Student: The target is a plasmid stabilization protein from Candidatus Gottesmanbacteria, possibly just one domain of it, and the binder is an antibody Fv.

Target sequence: MRIFLSSSYIRAYKRKIRKNSQRAVTIKEKIKVFQTNPTNPILSLHKLKDEKQDVWSFSLERNLRILFVHIPEGVLFIHIGTHDEVY

Starting Fv: VH: EVQLVESGGGLVQPGGSLRLSCAASGFTINDYRIHWVRQAPGKGLEWLGEIVAELDITDYADSVKGRFTISADTSKNTAYLQMNSLRAEDTAVYYCARTKIDQIFGWFDYWGQGTLVTVSS VL: DIQMTQSPSSLSASVGDRVTITCRASQDINKWLAWYQQKPGKAPKLLIYSASSLQSGVPSRFSGSGSGTDFTLTISSLQPEDFATYYCQQYKTLPDTFGQGTKVEIK

Predicted structure:
């Protein structure tokens, strides 16, 4: 599946990895797991409740997640942040 | 000035391997998808695959999946095409090209000059 | 995969002529189509994106139109430097695919 990135996601991503090269490595590794098997338990994939659109979330670190939506061409990453920032 | 420069092409025997480089200048590859496209002599253009260098997200055309690998080194502002198990039909000029990372649907606004790969006994 | 079929495969025209090249997609690609110019021994150059948007620095004699499955590149007054091969590309669905090309020769 092809992964698309929103401008909002890219801005948030750049803030999260600023001066944190280990986090960038962790994010890359988790995105590879997501591409291979999005239902891998380590990702804790789940659909967000009470949304007009079906928004999904998967775990990058203990307190860092990506939000995405499905589109006909693949998936669109719309946000990245901590639990409090994304819920 | 935006520039993409491919290198590493040459003559290789069938079954061999070759690694191409796509060196970028005037922009950071972190903000783009880098694509590989080839053109066999006297033929049209064939998309081979892409990488989002910042995130190491790759996709491949079925014709090369499992034989070719796209990678990037963001510290060198360079993308790579590792070609294995080469066949005569892989003989082509290989181009790299770019698309803005935040375009859902993307066209190629800049291309490199190409590097020739010849697969011949 | 989405097939892109260009017409004609080649044409000859005089300086000042209006030239029209067509591209047909095997399924609906909305407006997600680009046109490229390639001169001998050179890389392709972007002319038109999103079916009708002119790339910066491209002369206004180039224009694109169409949506869905049928698309047209028009050169309103052919110039000697327009001798090249032209390609359409769909970018709606992976794999990205190109038309087989249209060679424009100057008489």
């Amino acid at each position: 599946m092809r992964i698309f990135l929103s401008s909002s996601y890219i801005r948030a991503y750049k803030r999260k990895i600023r001066k944190n090269s280990q986090r960038a490595v962790t994010i890359k590794e988790k995105i590879k797991v997501f591409q291979t098997n999005p239902t891998n338990p380590i990702l804790s994939l789940h659909k967000l409740k009470d949304e007009k659109q079906d928004v999904w979330s998967f775990s990058l670190e203990r307190n860092l997640r990506i939000l995405f939506v499905h589109i006909p061409e693949g998936v669109l990453f719309i946000h990245i942040g901590t639990h409090d920032e994304v819920y | 000035e935006v520039q993409l420069v491919e290198s590493g092409g040459g003559l290789v025997q069938p079954g061999g391997s070759l690694r191409l480089s796509c060196a970028a200048s005037g922009f950071t590859i972190n903000d783009y998808r880098i694509h590989w496209v080839r053109q066999a002599p006297g033929k049209g253009l064939e998309w081979l695959g892409e990488i989002v260098a910042e995130l190491d997200i790759t996709d491949y055309a079925d014709s090369v999946k499992g034989r070719f690998t796209i990678s990037a080194d963001t510290s060198k502002n360079t993308a790579y095409l590792q070609m294995n198990s080469l066949r005569a039909e892989d003989t082509a000029v290989y181009y790299c090209a770019r698309t803005k990372i935040d375009q859902i649907f993307g066209w190629f606004d800049y291309w490199g000059q190409g590097t020739l790969v010849t697969v011949s006994s | 995969d989405i097939q892109m079929t260009q017409s004609p495969s080649s044409l000859s025209a005089s300086v000042g002529d209006r030239v029209t090249i067509t591209c047909r997609a095997s399924q609906d690609i909305n407006k997600w189509l680009a046109w490229y110019q390639q001169k001998p021994g050179k890389a392709p150059k972007l002319l038109i994106y999103s079916a009708s948007s002119l790339q910066s620095g491209v002369p206004s004699r180039f224009s694109g139109s169409g949506s869905g499955t049928d698309f047209t590149l028009t050169i309103s007054s052919l110039q000697p430097e327009d001798f090249a091969t032209y390609y359409c590309q769909q970018y709606k669905t992976l794999p990205d695919t190109f038309g087989q090309g249209t060679k424009v020769e100057i008489k």

Where is the binding site?

Tutor: It covers the target's opening strand, Ile3 to Leu5, and helical residues including Ile10, Tyr13, Lys14, Ile31 and Lys32, with Arg2, Ile71 and Glu73 in loops. The structures and binding effects discussed here are inferred by computation, not observed. HC and LC mark the binder's heavy and light chains, each numbered sequentially, and residues without either label belong to the target. Each trial is compared with the reference, the best design so far.

Student: The first trial puts serine in place of HC Asp31, in CDR-H1. How does it fare?

Tutor: It is disfavored by the calculation. The aspartate forms a salt bridge with Lys14, whereas the serine variant cannot be placed on the target with confidence. Serine is uncharged, so the likely cost is leaving that lysine without its partner.

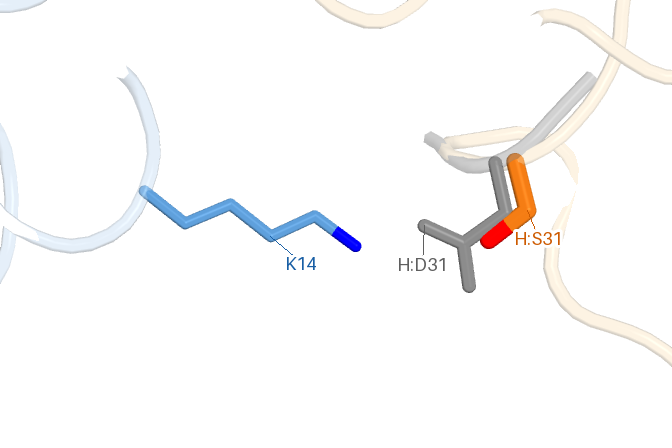
Serine in place of HC Asp31 near Lys14, with the old side chain gray, the new one orange and the target's residues blue. Throughout, dashed lines are the polar contacts of just the one model drawn; a bond that most other predictions lack is treated as absent in the text.

Student: What about tyrosine in place of LC Asp96, in CDR-L3?

Tutor: The calculation favors it, and this design becomes the reference. The aspartate only grazes Arg2, while tyrosine lies against it and makes a hydrogen bond. HC Ile104 also gains contact with Ile71. An acid might seem the natural partner for arginine, but reach appears to matter here, and tyrosine offers a broad ring with a hydroxyl at its tip.

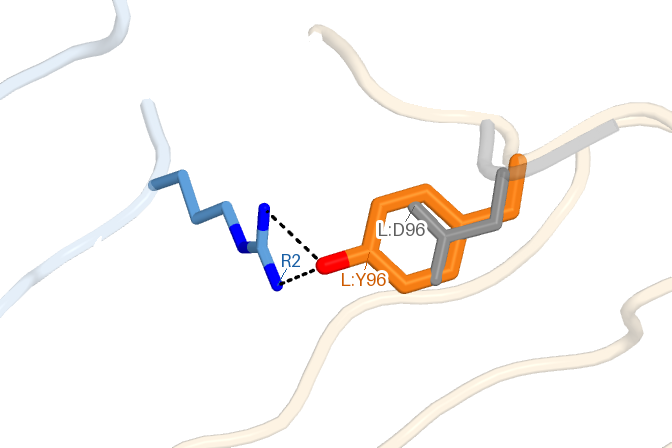
Tyrosine in place of LC Asp96, shown with Arg2.

Student: And arginine in place of HC Glu50, in CDR-H2?

Tutor: That is strongly disfavored. The glutamate makes a salt bridge with Arg2, and with arginine there is no reliable model of the complex. The mutation probably turns attraction into repulsion, in a region where HC Arg33 already brings positive charge close to Arg2.

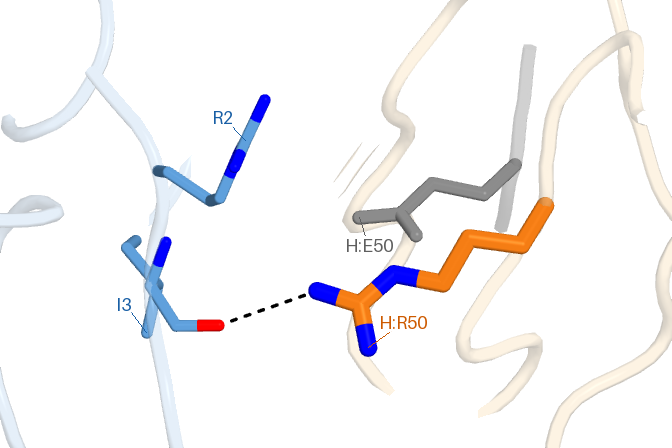
Arginine in place of HC Glu50, shown with Arg2 and Ile3.

Student: What does arginine in place of LC Lys92, in CDR-L3, do?

Tutor: The calculation is indifferent, so the reference keeps lysine. The lysine has only marginal contact with Glu73, and arginine forms a salt bridge with it. That new pairing brings no clear predicted gain, perhaps because water competes well for both charges.

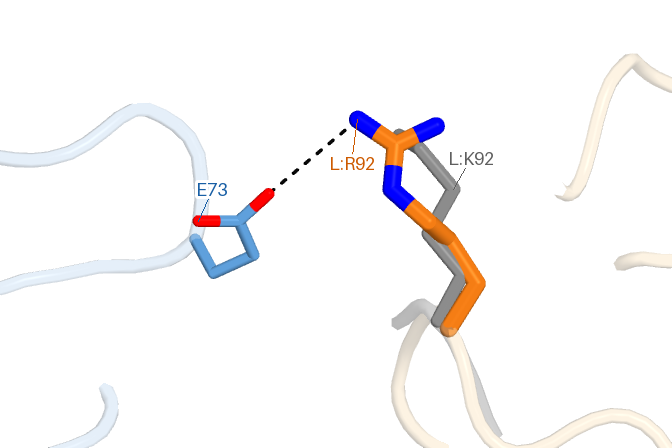
Arginine in place of LC Lys92, shown with Glu73.

Student: Back in CDR-H1, how about glutamate in place of HC Asp31?

Tutor: It comes out about even, and aspartate stays. Both acids form the salt bridge with Lys14. Taken with the serine result, this suggests that the position needs a negative charge and can tolerate an extra methylene.

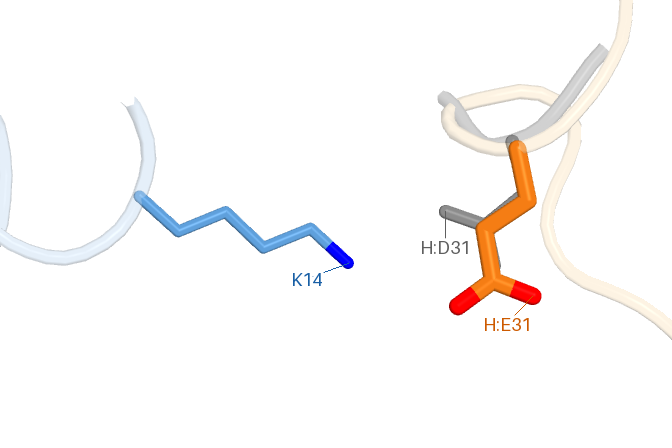
Glutamate in place of HC Asp31, shown with Lys14.

Student: The next trial combines glutamate in place of HC Arg33, in CDR-H1, with histidine in place of HC Val52, in CDR-H2. What happens?

Tutor: The pair is heavily disfavored by the calculation. In the reference, HC Arg33 hydrogen-bonds to the backbone of Ile3 despite its closeness to Arg2, and HC Val52 just brushes Leu5. The variant has no trustworthy bound arrangement. Glutamate would remove the like-charge pairing, but it cannot donate a hydrogen bond as arginine does, and histidine may be too bulky or polar beside Leu5. Either mutation, or both, could be responsible.

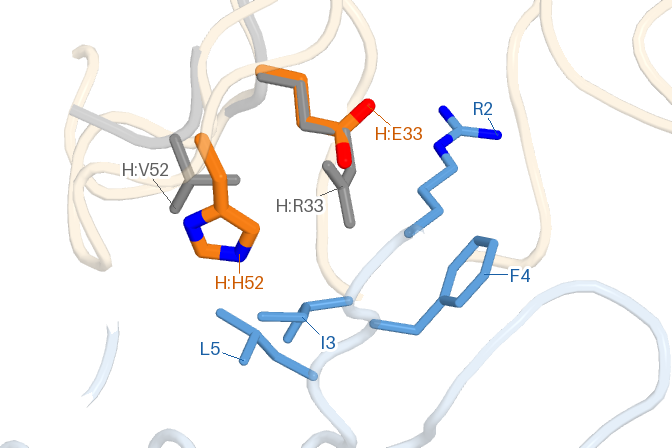
Glutamate in place of HC Arg33 and histidine in place of HC Val52, laid onto the reference pose with Arg2, Ile3, Phe4 and Leu5.

Student: How does glycine in place of HC Glu54, in CDR-H2, turn out?

Tutor: The calculation disfavors it. The glutamate rests against Tyr13 and hydrogen-bonds to it, while glycine makes only glancing contact with Tyr13 and Lys28. Removing the side chain takes away both the bond and the packing, so this trial alone cannot say which matters more.

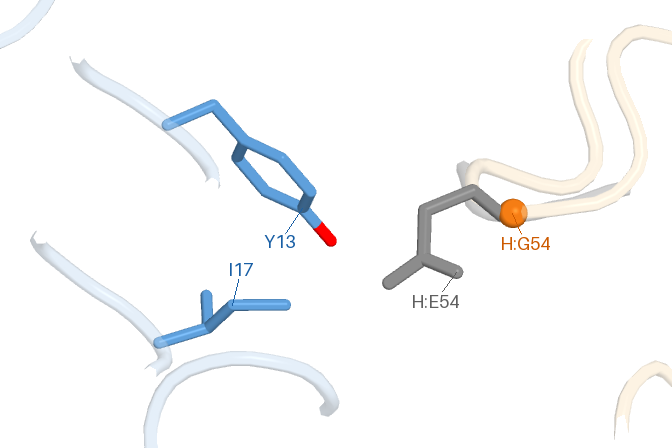
Glycine in place of HC Glu54, shown with Tyr13 and Ile17.

Student: And tyrosine in place of HC Ile101, in CDR-H3?

Tutor: It is disfavored by a wide margin. The isoleucine sits against Leu5, a natural match between aliphatic side chains, and the tyrosine variant's position on the target is uncertain. A plausible reading is that the large ring and its polar tip do not fit this hydrophobic spot.

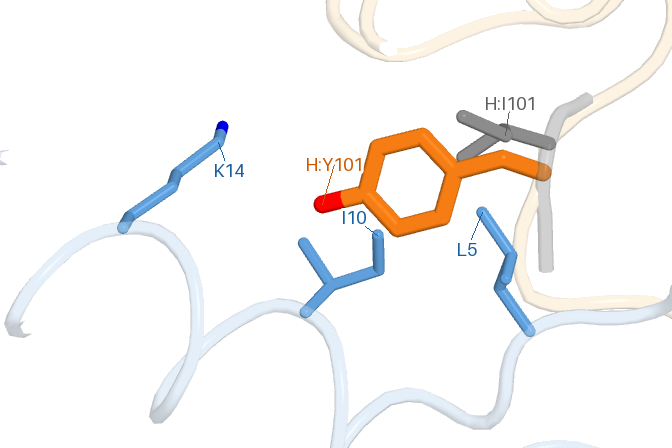
Tyrosine in place of HC Ile101, shown with Leu5, Ile10 and Lys14.

Student: What about leucine in place of HC Glu54?

Tutor: This one is favored by the calculation, and leucine is carried forward in the new reference. It keeps the packing against Tyr13 and gives up the hydrogen bond. Since glycine is disfavored here, the useful feature seems to be a side chain that covers the aromatic ring. Leucine can do that without the cost of partly burying a charge.

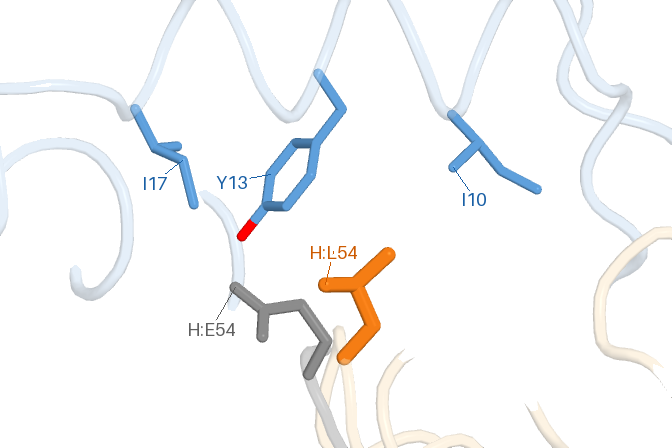
Leucine in place of HC Glu54, shown with Ile10, Tyr13 and Ile17.

Student: What comes of glutamate in place of LC Leu94, in CDR-L3?

Tutor: The calculation disfavors the mutation, so leucine stays. The leucine lies against Arg2, and glutamate keeps that contact while adding a salt bridge. The contacts alone do not explain the result. Possibly, with HC Glu50 already paired to Arg2, another acid costs more in lost hydration than it returns.

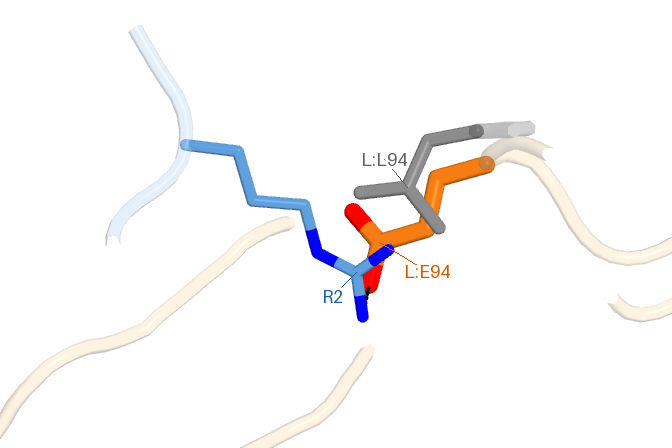
Glutamate in place of LC Leu94, shown with Arg2.

Student: Now consider leucine in place of HC Ile101 together with proline in place of HC Trp107, both in CDR-H3. What is the result?

Tutor: Together they are favored, and both enter the reference. The isoleucine contacts Leu5, while leucine reaches Leu5 and Ile10. Neither tryptophan nor proline at HC 107 touches the target consistently. Elsewhere, HC Asp102 settles against Ser7, while HC Ile57 loses contact with Ile31 and HC Ile104 with Glu73. Leucine's branching may suit the hydrophobic patch, and proline may restrain the loop, but neither is tested alone, so the credit cannot be divided.

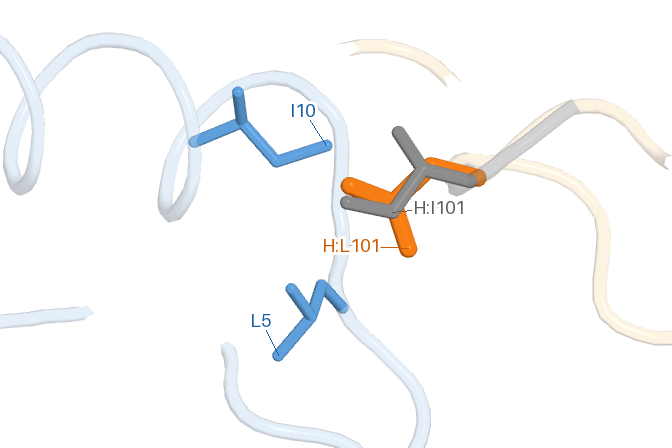
Leucine in place of HC Ile101, shown with Leu5 and Ile10.

Student: How about valine in place of HC Ile57, in CDR-H2?

Tutor: The calculation shows no real preference, and isoleucine is retained. Both side chains rest on Ile3, so the extra carbon seems dispensable. In the variant, HC Leu55 also meets Phe77 and HC Ile104 regains Glu73, without a net predicted benefit.

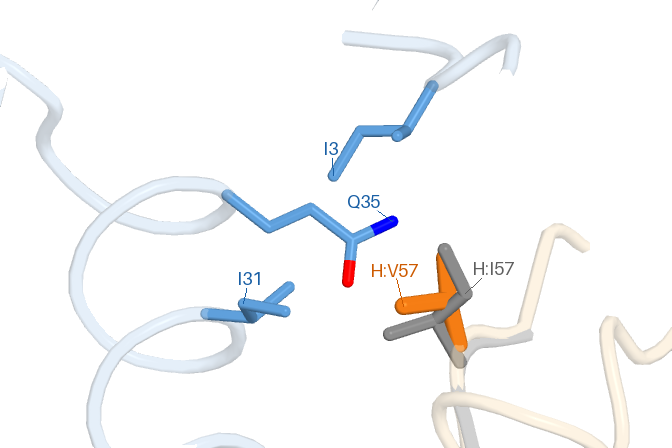
Valine in place of HC Ile57, shown with Ile3, Ile31 and Gln35.

Student: And leucine in place of HC Phe108, in CDR-H3?

Tutor: It is neither favored nor disfavored, leaving the reference as it is. Neither side chain has a lasting contact with the target. LC Lys92 gains a salt bridge with Glu73 and LC Tyr96 gains packing against Arg2, but these indirect shifts do not add up to a predicted advantage.

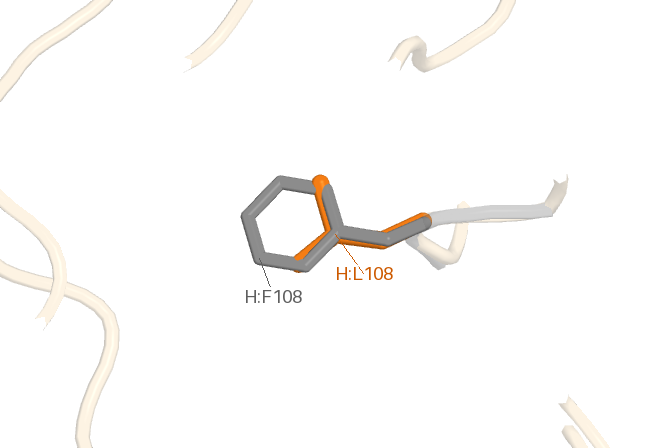
Leucine in place of HC Phe108, with no target residue near enough to be drawn.

Student: What does serine in place of HC Thr28, in CDR-H1, do?

Tutor: The calculation rates the two about equally, so threonine stays. Neither engages the target steadily, and dropping a methyl group while keeping the hydroxyl presumably leaves the interface undisturbed.

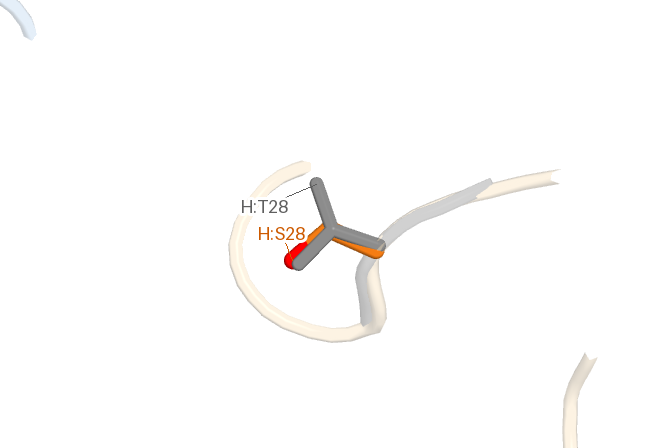
Serine in place of HC Thr28, with no target residue close enough to appear.

Student: And glutamine in place of LC Lys92?

Tutor: The outcome is essentially unchanged, and lysine remains. Glutamine, like lysine, only skims Glu73. With lysine, arginine and glutamine all about level, positive charge at this position seems to matter little.

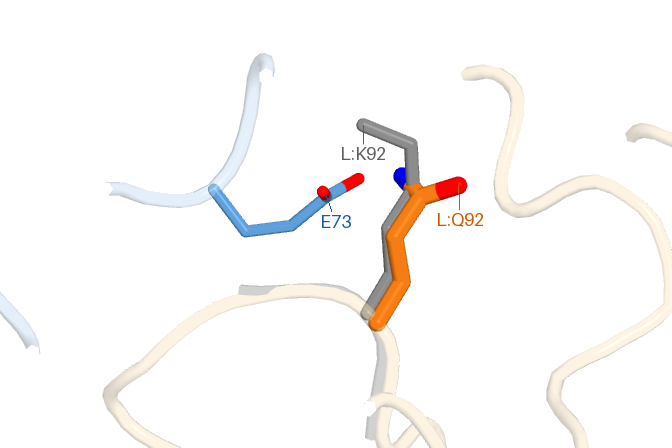
Glutamine in place of LC Lys92, shown with Glu73.

Student: Which design is best overall?

Tutor: It is the one carrying LC Tyr96, HC Leu54, HC Leu101 and HC Pro107. The calculation strongly favors it over the starting design, and its interface is predicted with confidence.

Final Fv: VH: EVQLVESGGGLVQPGGSLRLSCAASGFTINDYRIHWVRQAPGKGLEWLGEIVALLDITDYADSVKGRFTISADTSKNTAYLQMNSLRAEDTAVYYCARTKLDQIFGPFDYWGQGTLVTVSS VL: DIQMTQSPSSLSASVGDRVTITCRASQDINKWLAWYQQKPGKAPKLLIYSASSLQSGVPSRFSGSGSGTDFTLTISSLQPEDFATYYCQQYKTLPYTFGQGTKVEIK

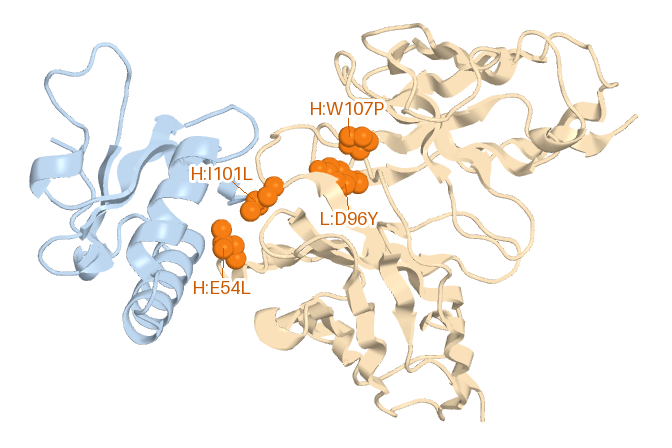
The whole final complex, with the target pale blue, the binder pale orange and the side chains that differ from the start as orange spheres.

Student: So what does this target want from a binder?

Tutor: The predictions favor aliphatic side chains over its hydrophobic surface: leucine at HC 54 against Tyr13, and isoleucine or valine at HC 57 against Ile3. The best design also has HC Leu101 against Leu5 and Ile10, though that mutation is only tested alongside HC Pro107. For the basic residues, the predictions favor aspartate or glutamate at HC 31 for Lys14, and HC Glu50, LC Leu94 and LC Tyr96 around Arg2, supplying charge, nonpolar cover and a hydrogen bond respectively.

Other modelled contacts are not tested individually: HC Arg33 with the Ile3 backbone, HC Leu55 with Leu5, Tyr13 and Ile31, HC Asp56 with Lys32, HC Asp102 with Ser7, and HC Ile104 with Phe4 and Ile71. HC 28, HC 108 and LC 92 tolerate the mutations tried.

The predictions argue against losing the acid at HC 31, reversing the charge at HC 50, removing the side chain at HC 54, placing a bulky polar ring at HC 101, or combining glutamate at HC 33 with histidine at HC 52. Nor do they favor adding salt bridges for their own sake, since the one from LC 92 brings no clear gain and the one from LC 94 comes with a predicted loss.